# Fitting a minibinder around a phenylalanine

A phenylalanine on one of the target's helices formed the hub of this binding site, with side chains from both helices of a 67-residue minibinder gathered around its ring. The target was the SIS domain of glutamine--fructose-6-phosphate aminotransferase from *Streptococcus agalactiae* serotype III. All structures and binding outcomes here were computed, not measured.

Target sequence: IIKSVQEADRLYILAAGTSYHAGFAAKTMIEKLTDTPVELGVSSEWGYNMPLLSKKPMFILLSQSGETADSRQVLVKANEMGIPSLTITNVPGSTLSREATYTMLIHAGPEIAVASTKAYTAQVATLAFLAKAVGEANGK

Starting binder: QIIQYTPEEIDVIRQTADESAIKLKRLIAQAKREGMSDAELLEKTVDMMLDLLDEQLKKFGVSKESQ

The two are predicted to dock like this:
């Protein structure tokens, strides 16, 4: 996964509506730690209006359930185009987990089965951890 | 492909998330009281999260390159 993030020239974070604030925090942290530009989008918009993609894009899908239908529409297209993807979710075996190139489980346990502040911070903490690892691999 | 963590890495992520949740609720309440801009709130949230992550990495002795 670290190599895939290093090879991407732009990351595309896809957040389901209420996760948008978590997506902004992740974008800020990733750009700060890795110097990789990040574009943040809302699942309901990108399902209809896919952004113009860079030459070596990578998608990051934020979905606690792993079953966000609007995000899956984007993921299906990314897979058809051969674009690597990462799903951040609490649910192993979910649709987004099964269909993405990589999955990072947030390991928040079953008591965080619904949207909560802890679910948001778990997603952000997971991405912060990845961003630190990529930054160190880049020589920071 | 599901990414595998060490037990120490799981502890780092969980503790960072748990402490962040507590502090984030306080930060949001402060932002409402003071009329904090969305940009200022975001910057404070990011700084808080990264400080907490660094603290947990030192506490558990987890390498940043362990992924």
């Amino acid at each position: 996964i670290i190599k895939s993030v290093q090879e991407a020239d732009r990351l595309y974070i896809l957040a389901a509506g209420t996760s948008y604030h978590a997506g902004f925090a992740a974008k800020t942290m990733i750009e700060k730690l890795t110097d990789t530009p990040v574009e943040l989008g809302v699942s309901s918009e990108w399902g209809y209006n896919m952004p113009l993609l860079s030459k070596k894009p990578m998608f990051i899908l934020l979905s606690q359930s792993g079953e966000t239908a609007d995000s899956r529409q984007v993921l299906v297209k990314a897979n058809e185009m051969g674009i690597p993807s990462l799903t951040i979710t609490n649910v192993p075996g979910s649709t987004l987990s099964r269909e993405a190139t990589y999955t990072m489980l947030i390991h928040a346990g079953p008591e965080i089965a619904v949207a909560s502040t802890k679910a948001y911070t778990a997603q952000v903490a997971t991405l912060a951890f990845l961003a630190k690892a990529v930054g160190e691999a880049n020589g920071k | 492909q599901i990414i595998q963590y060490t037990p120490e890495e799981i502890d780092v992520i969980r503790q960072t998330a748990d402490e962040s949740a507590i502090k984030l609720k306080r930060l949001i309440a402060q932002a409402k009281r003071e009329g904090m801009s969305d940009a200022e709130l975001l910057e404070k949230t990011v700084d808080m999260m990264l400080d907490l992550l660094d603290e947990q990495l030192k506490k558990f002795g987890v390498s940043k390159e362990s992924q």

That hub was the target's Phe129. Nearby, the binder's helices covered a largely nonpolar surface, while its N-terminal loop made backbone hydrogen bonds with a target strand. Each mutant was built from and compared with the current lead, initially the starting design.

## The helical face and the tail

Glu9Ile/Asp18Glu left predicted binding essentially unchanged. In the binder's first helix, isoleucine rested against target Phe129 as glutamate had, and position 18 only grazed target Lys118 with either acid. A more hydrophobic neighbor for the ring brought no evident benefit in this pairing, and neither substitution was kept.

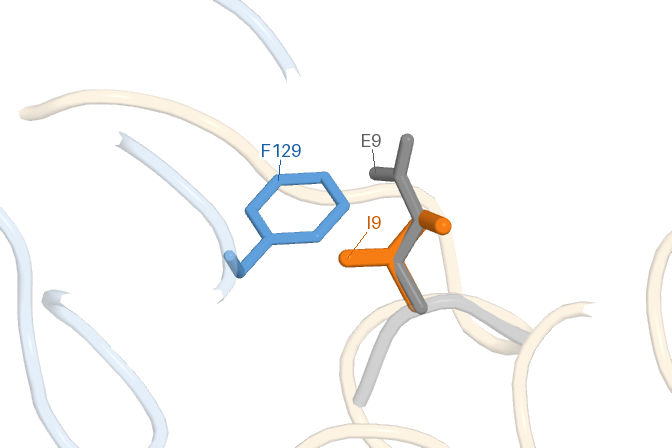
Glu9Ile beside target Phe129, with the old side chain in gray, the new one in orange and the target in blue. Here and below, any dashes link polar atoms that lie close in one sampled model; some don't hold up in repeat predictions, and the text doesn't count them.

Lys25His/Leu50Phe sharply reduced predicted binding. The binder's Lys25 had touched target Thr117, and Leu50, in the second helix, had met target Met29. The mutant could not be placed reliably. A rigid ring may have crowded the space around that methionine, although either substitution could have been responsible.

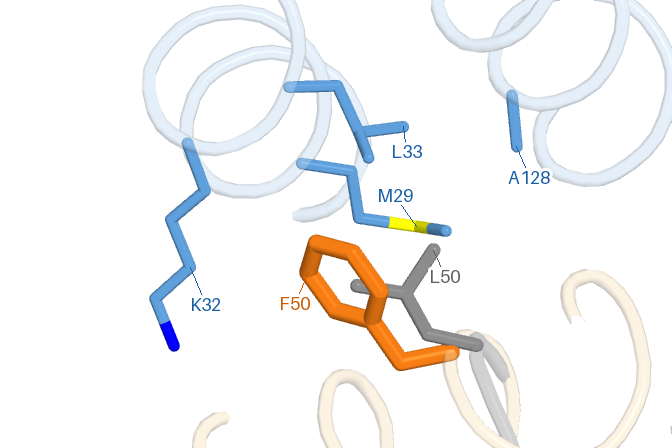
Leu50Phe among target Met29, Lys32, Leu33 and Ala128.

Glu65Leu was predicted to destabilize the complex. The glutamate, in the binder's C-terminal tail, had no consistent target partner, and the mutant's pose was uncertain, so the contacts did not explain the loss.

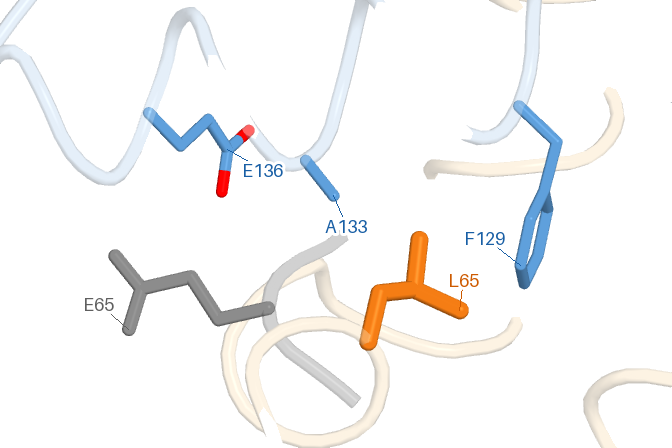
Glu65Leu with target Phe129, Ala133 and Glu136.

## The middle of the second helix

With Met49Gln, predicted binding fell. The binder's Met49 had nestled among target Met29, Thr121, Val124 and Ala125. No dependable pose emerged for the mutant, but glutamine's polar amide plausibly suited this mostly nonpolar patch less well.

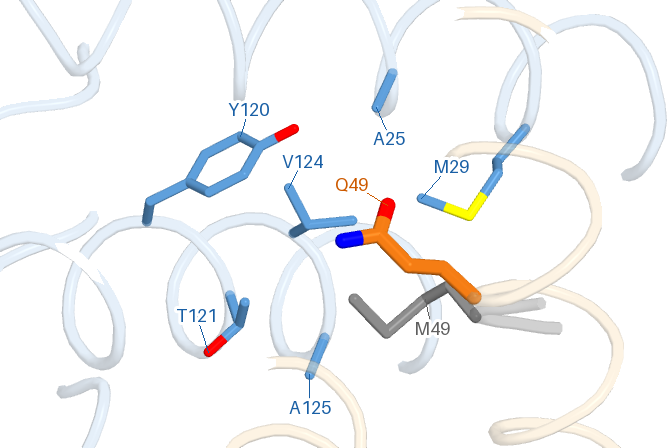
Met49Gln amid target Met29, Thr121, Val124 and Ala125.

Leu41Tyr/Met49Trp also reduced predicted binding. The binder's Leu41 had lacked a steady target contact, which pointed suspicion toward the bulky tryptophan replacing flexible Met49. With paired substitutions and an unresolved pose, crowding remained only an inference.

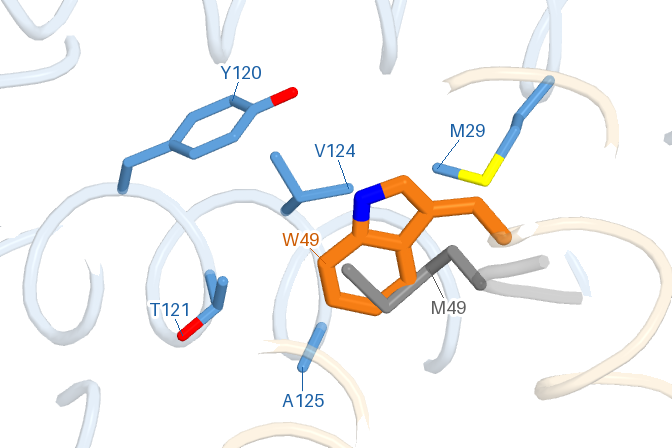
Met49Trp with target Met29, Tyr120, Thr121, Val124 and Ala125.

## The terminal loops and their neighbors

Ile2Glu/Leu57Glu weakened the predicted complex. The binder's Ile2 had lain against Thr103 and Leu105 of the target strand, while Leu57, in the second helix, had contacted target Phe129 and Lys132. The mutant's placement was unclear, but both substitutions put a charge where hydrophobic packing had been, a likely cost.

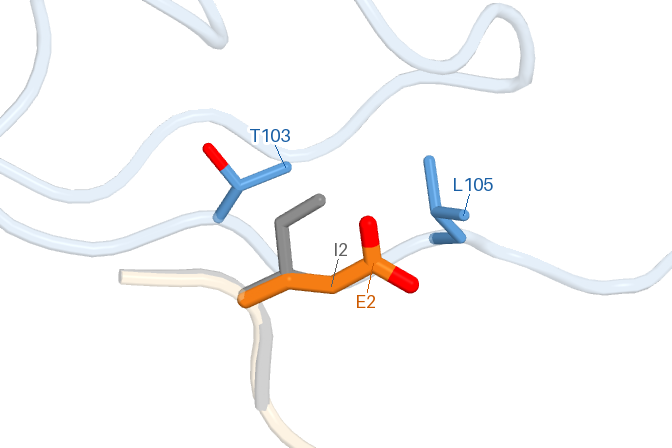
Ile2Glu next to target Thr103 and Leu105.

Tyr5Thr/Ile10Phe brought a large drop in predicted binding. In the binder's N-terminal loop, Tyr5 had touched target Met104 and His107 and hydrogen-bonded to the backbone of target Leu105. Ile10 had met the same histidine from the binder's first helix. Threonine probably lacked tyrosine's reach, though without a trustworthy pose the new phenylalanine could not be cleared of blame.

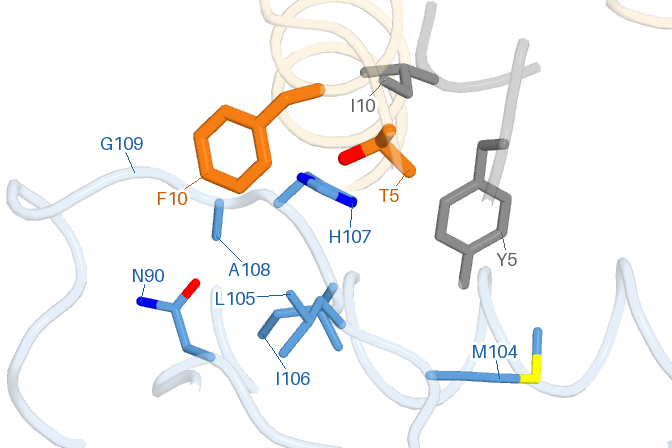
Tyr5Thr/Ile10Phe laid onto the earlier design's pose, near target Met104, Leu105 and His107.

Lys64Pro improved predicted binding. Lysine in the binder's tail had merely brushed target Glu136, whereas proline settled against target Phe129, Lys132, Ala133 and Glu136. The binder's Val62 also reached Phe129. Proline restricts the backbone and offers a compact nonpolar ring, so it may have held the tail against the target helix. This mutant became the current lead.

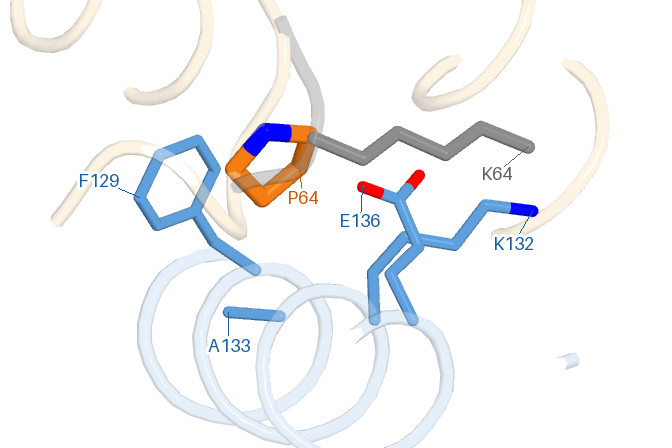
Lys64Pro with target Phe129, Lys132, Ala133 and Glu136.

## Along the two helices

Ile13Leu/Ser20Gly was predicted to stabilize the complex. In the binder's first helix, Ile13 had touched target Ala125 and Phe129, and leucine retained only the latter. Glycine gave up most of serine's contact with target Thr121. The binder's Ala17 also stopped packing against Thr121, and its Val62 left Phe129. These losses did not explain the gain, and neither substitution could be credited alone. Both joined Pro64 in the current lead.

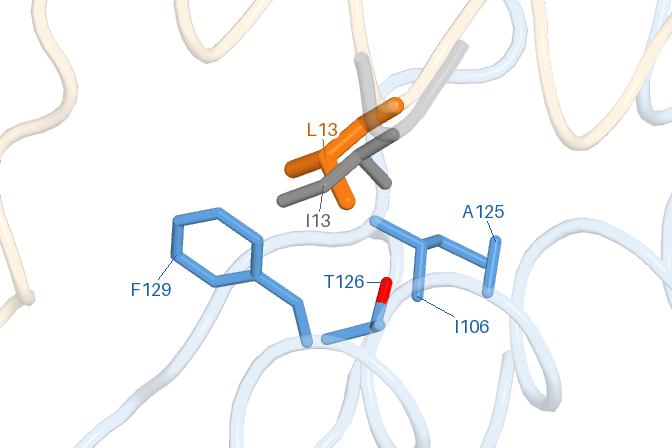
Ile13Leu among target Ile106, Ala125, Thr126 and Phe129.

Predicted binding held about level with Leu42Glu/Gln67Val. The binder's Leu42, in the second helix, had contacted target Phe24 and Ala25. Glutamate kept the first contact and hydrogen-bonded to target Thr28, perhaps offsetting the lost packing. At the binder's C-terminus, valine touched target Phe129 as glutamine had. The pair was not carried forward.

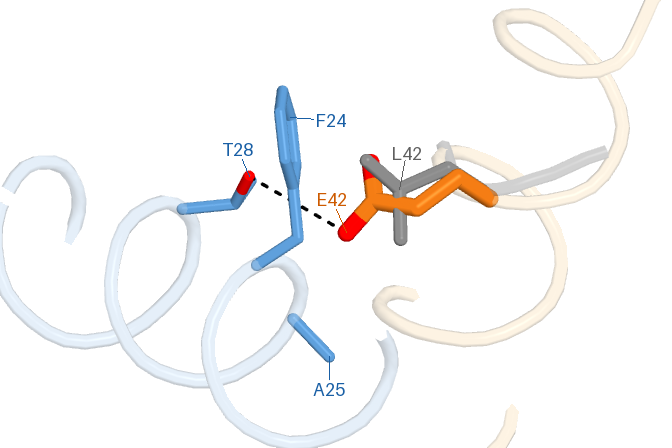
Leu42Glu beside target Phe24, Ala25 and Thr28.

Tyr5Ile/Leu13Tyr was predicted to destabilize the complex severely. No convincing pose was found. Isoleucine could not offer the ring or hydroxyl that the binder's Tyr5 had presented to the target strand, and tyrosine may have been too large for Leu13's place beside target Phe129.

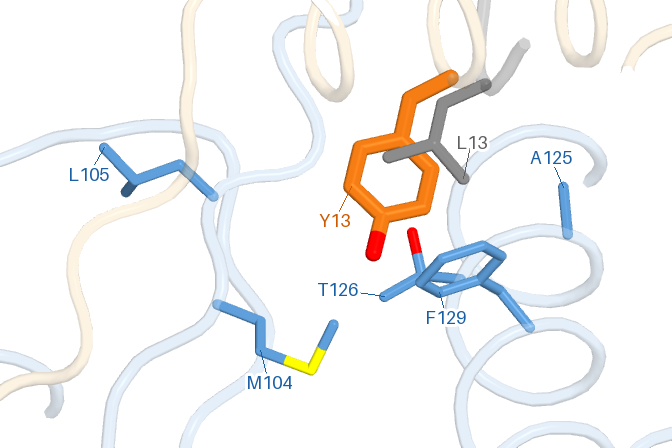
Leu13Tyr with target Met104, Ala125, Thr126 and Phe129.

Asp54Asn lowered predicted binding. A salt bridge from the binder's second helix to target Lys132 became a neutral hydrogen bond. Elsewhere, the binder's Tyr5 gained contact with target Phe129, and its Glu65 lost a hydrogen bond to the backbone of target Ala137. Since aspartate and asparagine are similar in shape, the missing charge was the likeliest cause.

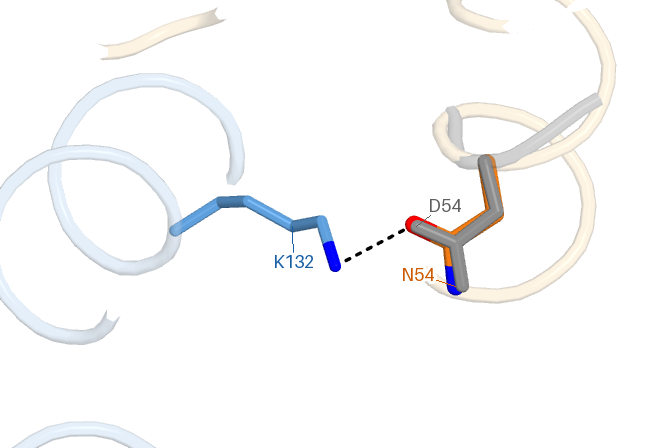
Asp54Asn opposite target Lys132.

Predicted binding fell steeply with Leu13Trp. The binder's leucine had sat against target Phe129, while the mutant had no well-defined placement. This single substitution strengthened the inference that position 13 had little room for an aromatic ring.

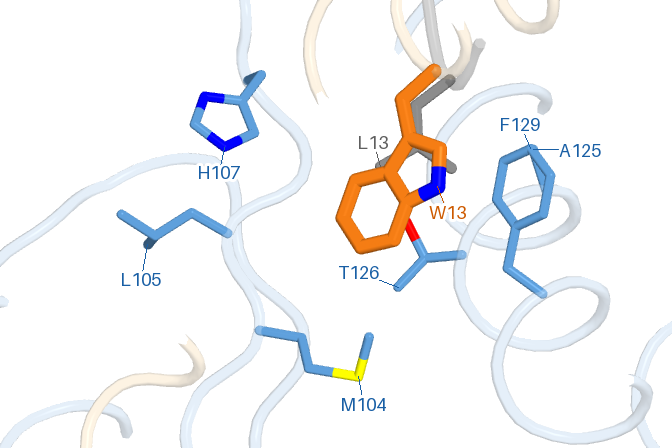
Leu13Trp among target Met104, His107, Ala125, Thr126 and Phe129.

## Around Phe129 and the target strand

Ile10Lys/Glu65Leu greatly improved predicted binding. Lysine preserved the binder's contact with target His107. In the tail, Glu65 had by now come close to the like-charged target Glu136, while hydrogen-bonding to the target backbone. Leucine instead lay against the target's Ile2, Phe129 and Ala133, and the binder's Tyr5 also gained contact with Phe129.

Trading charge repulsion for hydrophobic packing was a plausible explanation, yet Glu65Leu alone had reduced predicted binding in the starting design. Pro64 may have positioned the tail so that leucine could help, or Lys10 and the other first-helix substitutions may have mattered. The pair entered the current lead together.

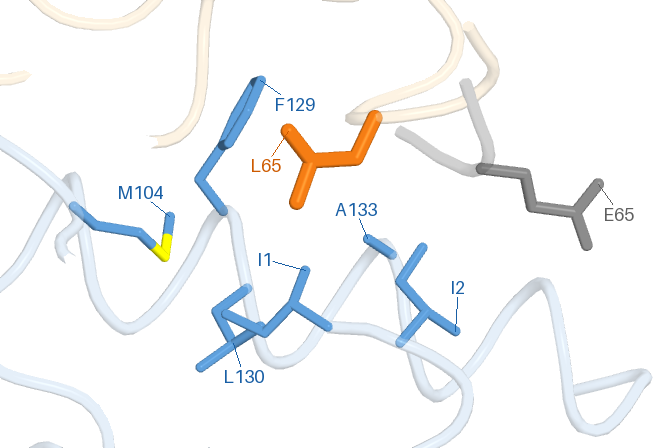
Glu65Leu, with the old binder laid onto the new pose, near target Ile2, Phe129, Leu130 and Ala133.

Leu13Glu caused a large loss of predicted binding. The binder's Leu13 had given target Phe129 a nonpolar partner, and the mutant could not be positioned with confidence. Bulk seemed an unlikely problem this time, and the cost of burying a charge a more probable one.

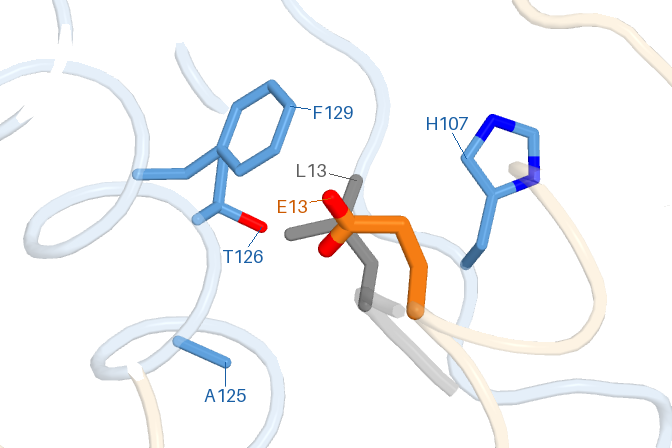
Leu13Glu laid onto the earlier design's pose, with target His107, Ala125, Thr126 and Phe129.

Ile2Tyr/Leu24Glu reduced predicted binding. The binder's new tyrosine kept contact with target Thr103 and Leu105, reached target Pro92, and hydrogen-bonded to the target's Ser97 and Gly93 backbone. In the first helix, however, Leu24 had touched target Thr117, Tyr120 and Thr121, and glutamate retained only Tyr120.

The binder's Asp18 also lost its salt bridge to target Lys118, and its Ala21 and Lys25 left target Thr117, although its Arg14 and Ala21 picked up target Ala108 and Thr121, respectively. Disruption along the helix may have outweighed the tyrosine's added contacts, but neither substitution was tested alone.

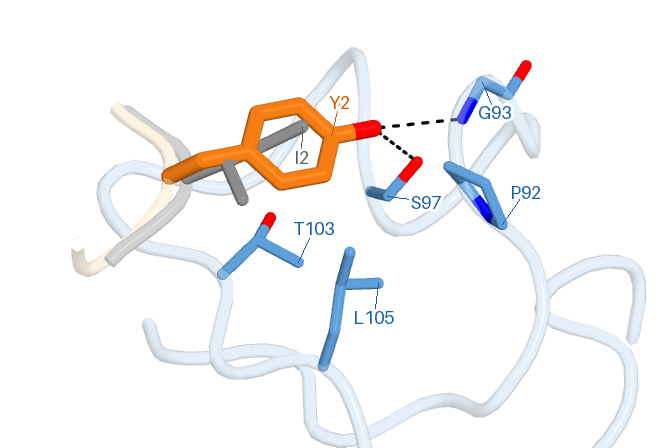
Ile2Tyr with target Pro92, Gly93, Ser97, Thr103 and Leu105.

## The whole interface

The best design carried Ile10Lys/Ile13Leu/Ser20Gly/Lys64Pro/Glu65Leu. Its interface was confidently modelled, and its predicted binding was much improved over the start.

Final binder: QIIQYTPEEKDVLRQTADEGAIKLKRLIAQAKREGMSDAELLEKTVDMMLDLLDEQLKKFGVSPLSQ

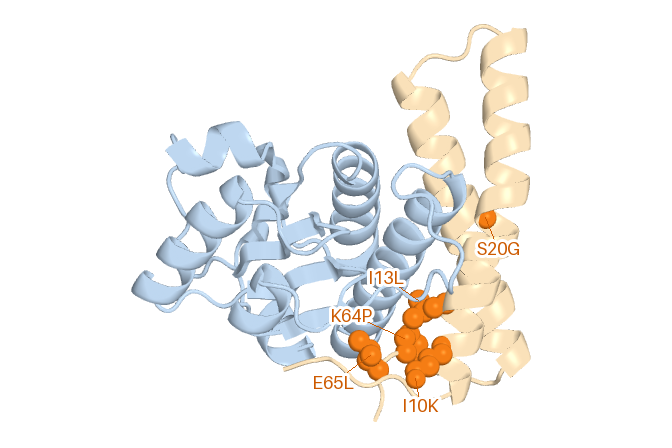
The final complex, with the target in pale blue, the binder in pale orange and side chains that differ from the start as orange spheres.

The predictions favored a close, largely nonpolar fit around target Phe129, supplied by the binder's Leu13, Leu53 and Pro64, with Leu65 favored only in the later setting that included Pro64 and Lys10. They also favored keeping the binder's Tyr5 beside the target strand, flexible Met49 against target Val124 and Ala125, and a negative charge at position 54 facing target Lys132. Paired substitutions gave weaker support for aliphatic side chains at binder positions 24, 50 and 57.

The predictions disfavored aromatic or acidic residues at binder position 13, a polar amide or probably a bulky ring at 49, and smaller replacements for Tyr5, though those were only tested in pairs. Suitable size and charge appeared to matter more than simply adding contacts.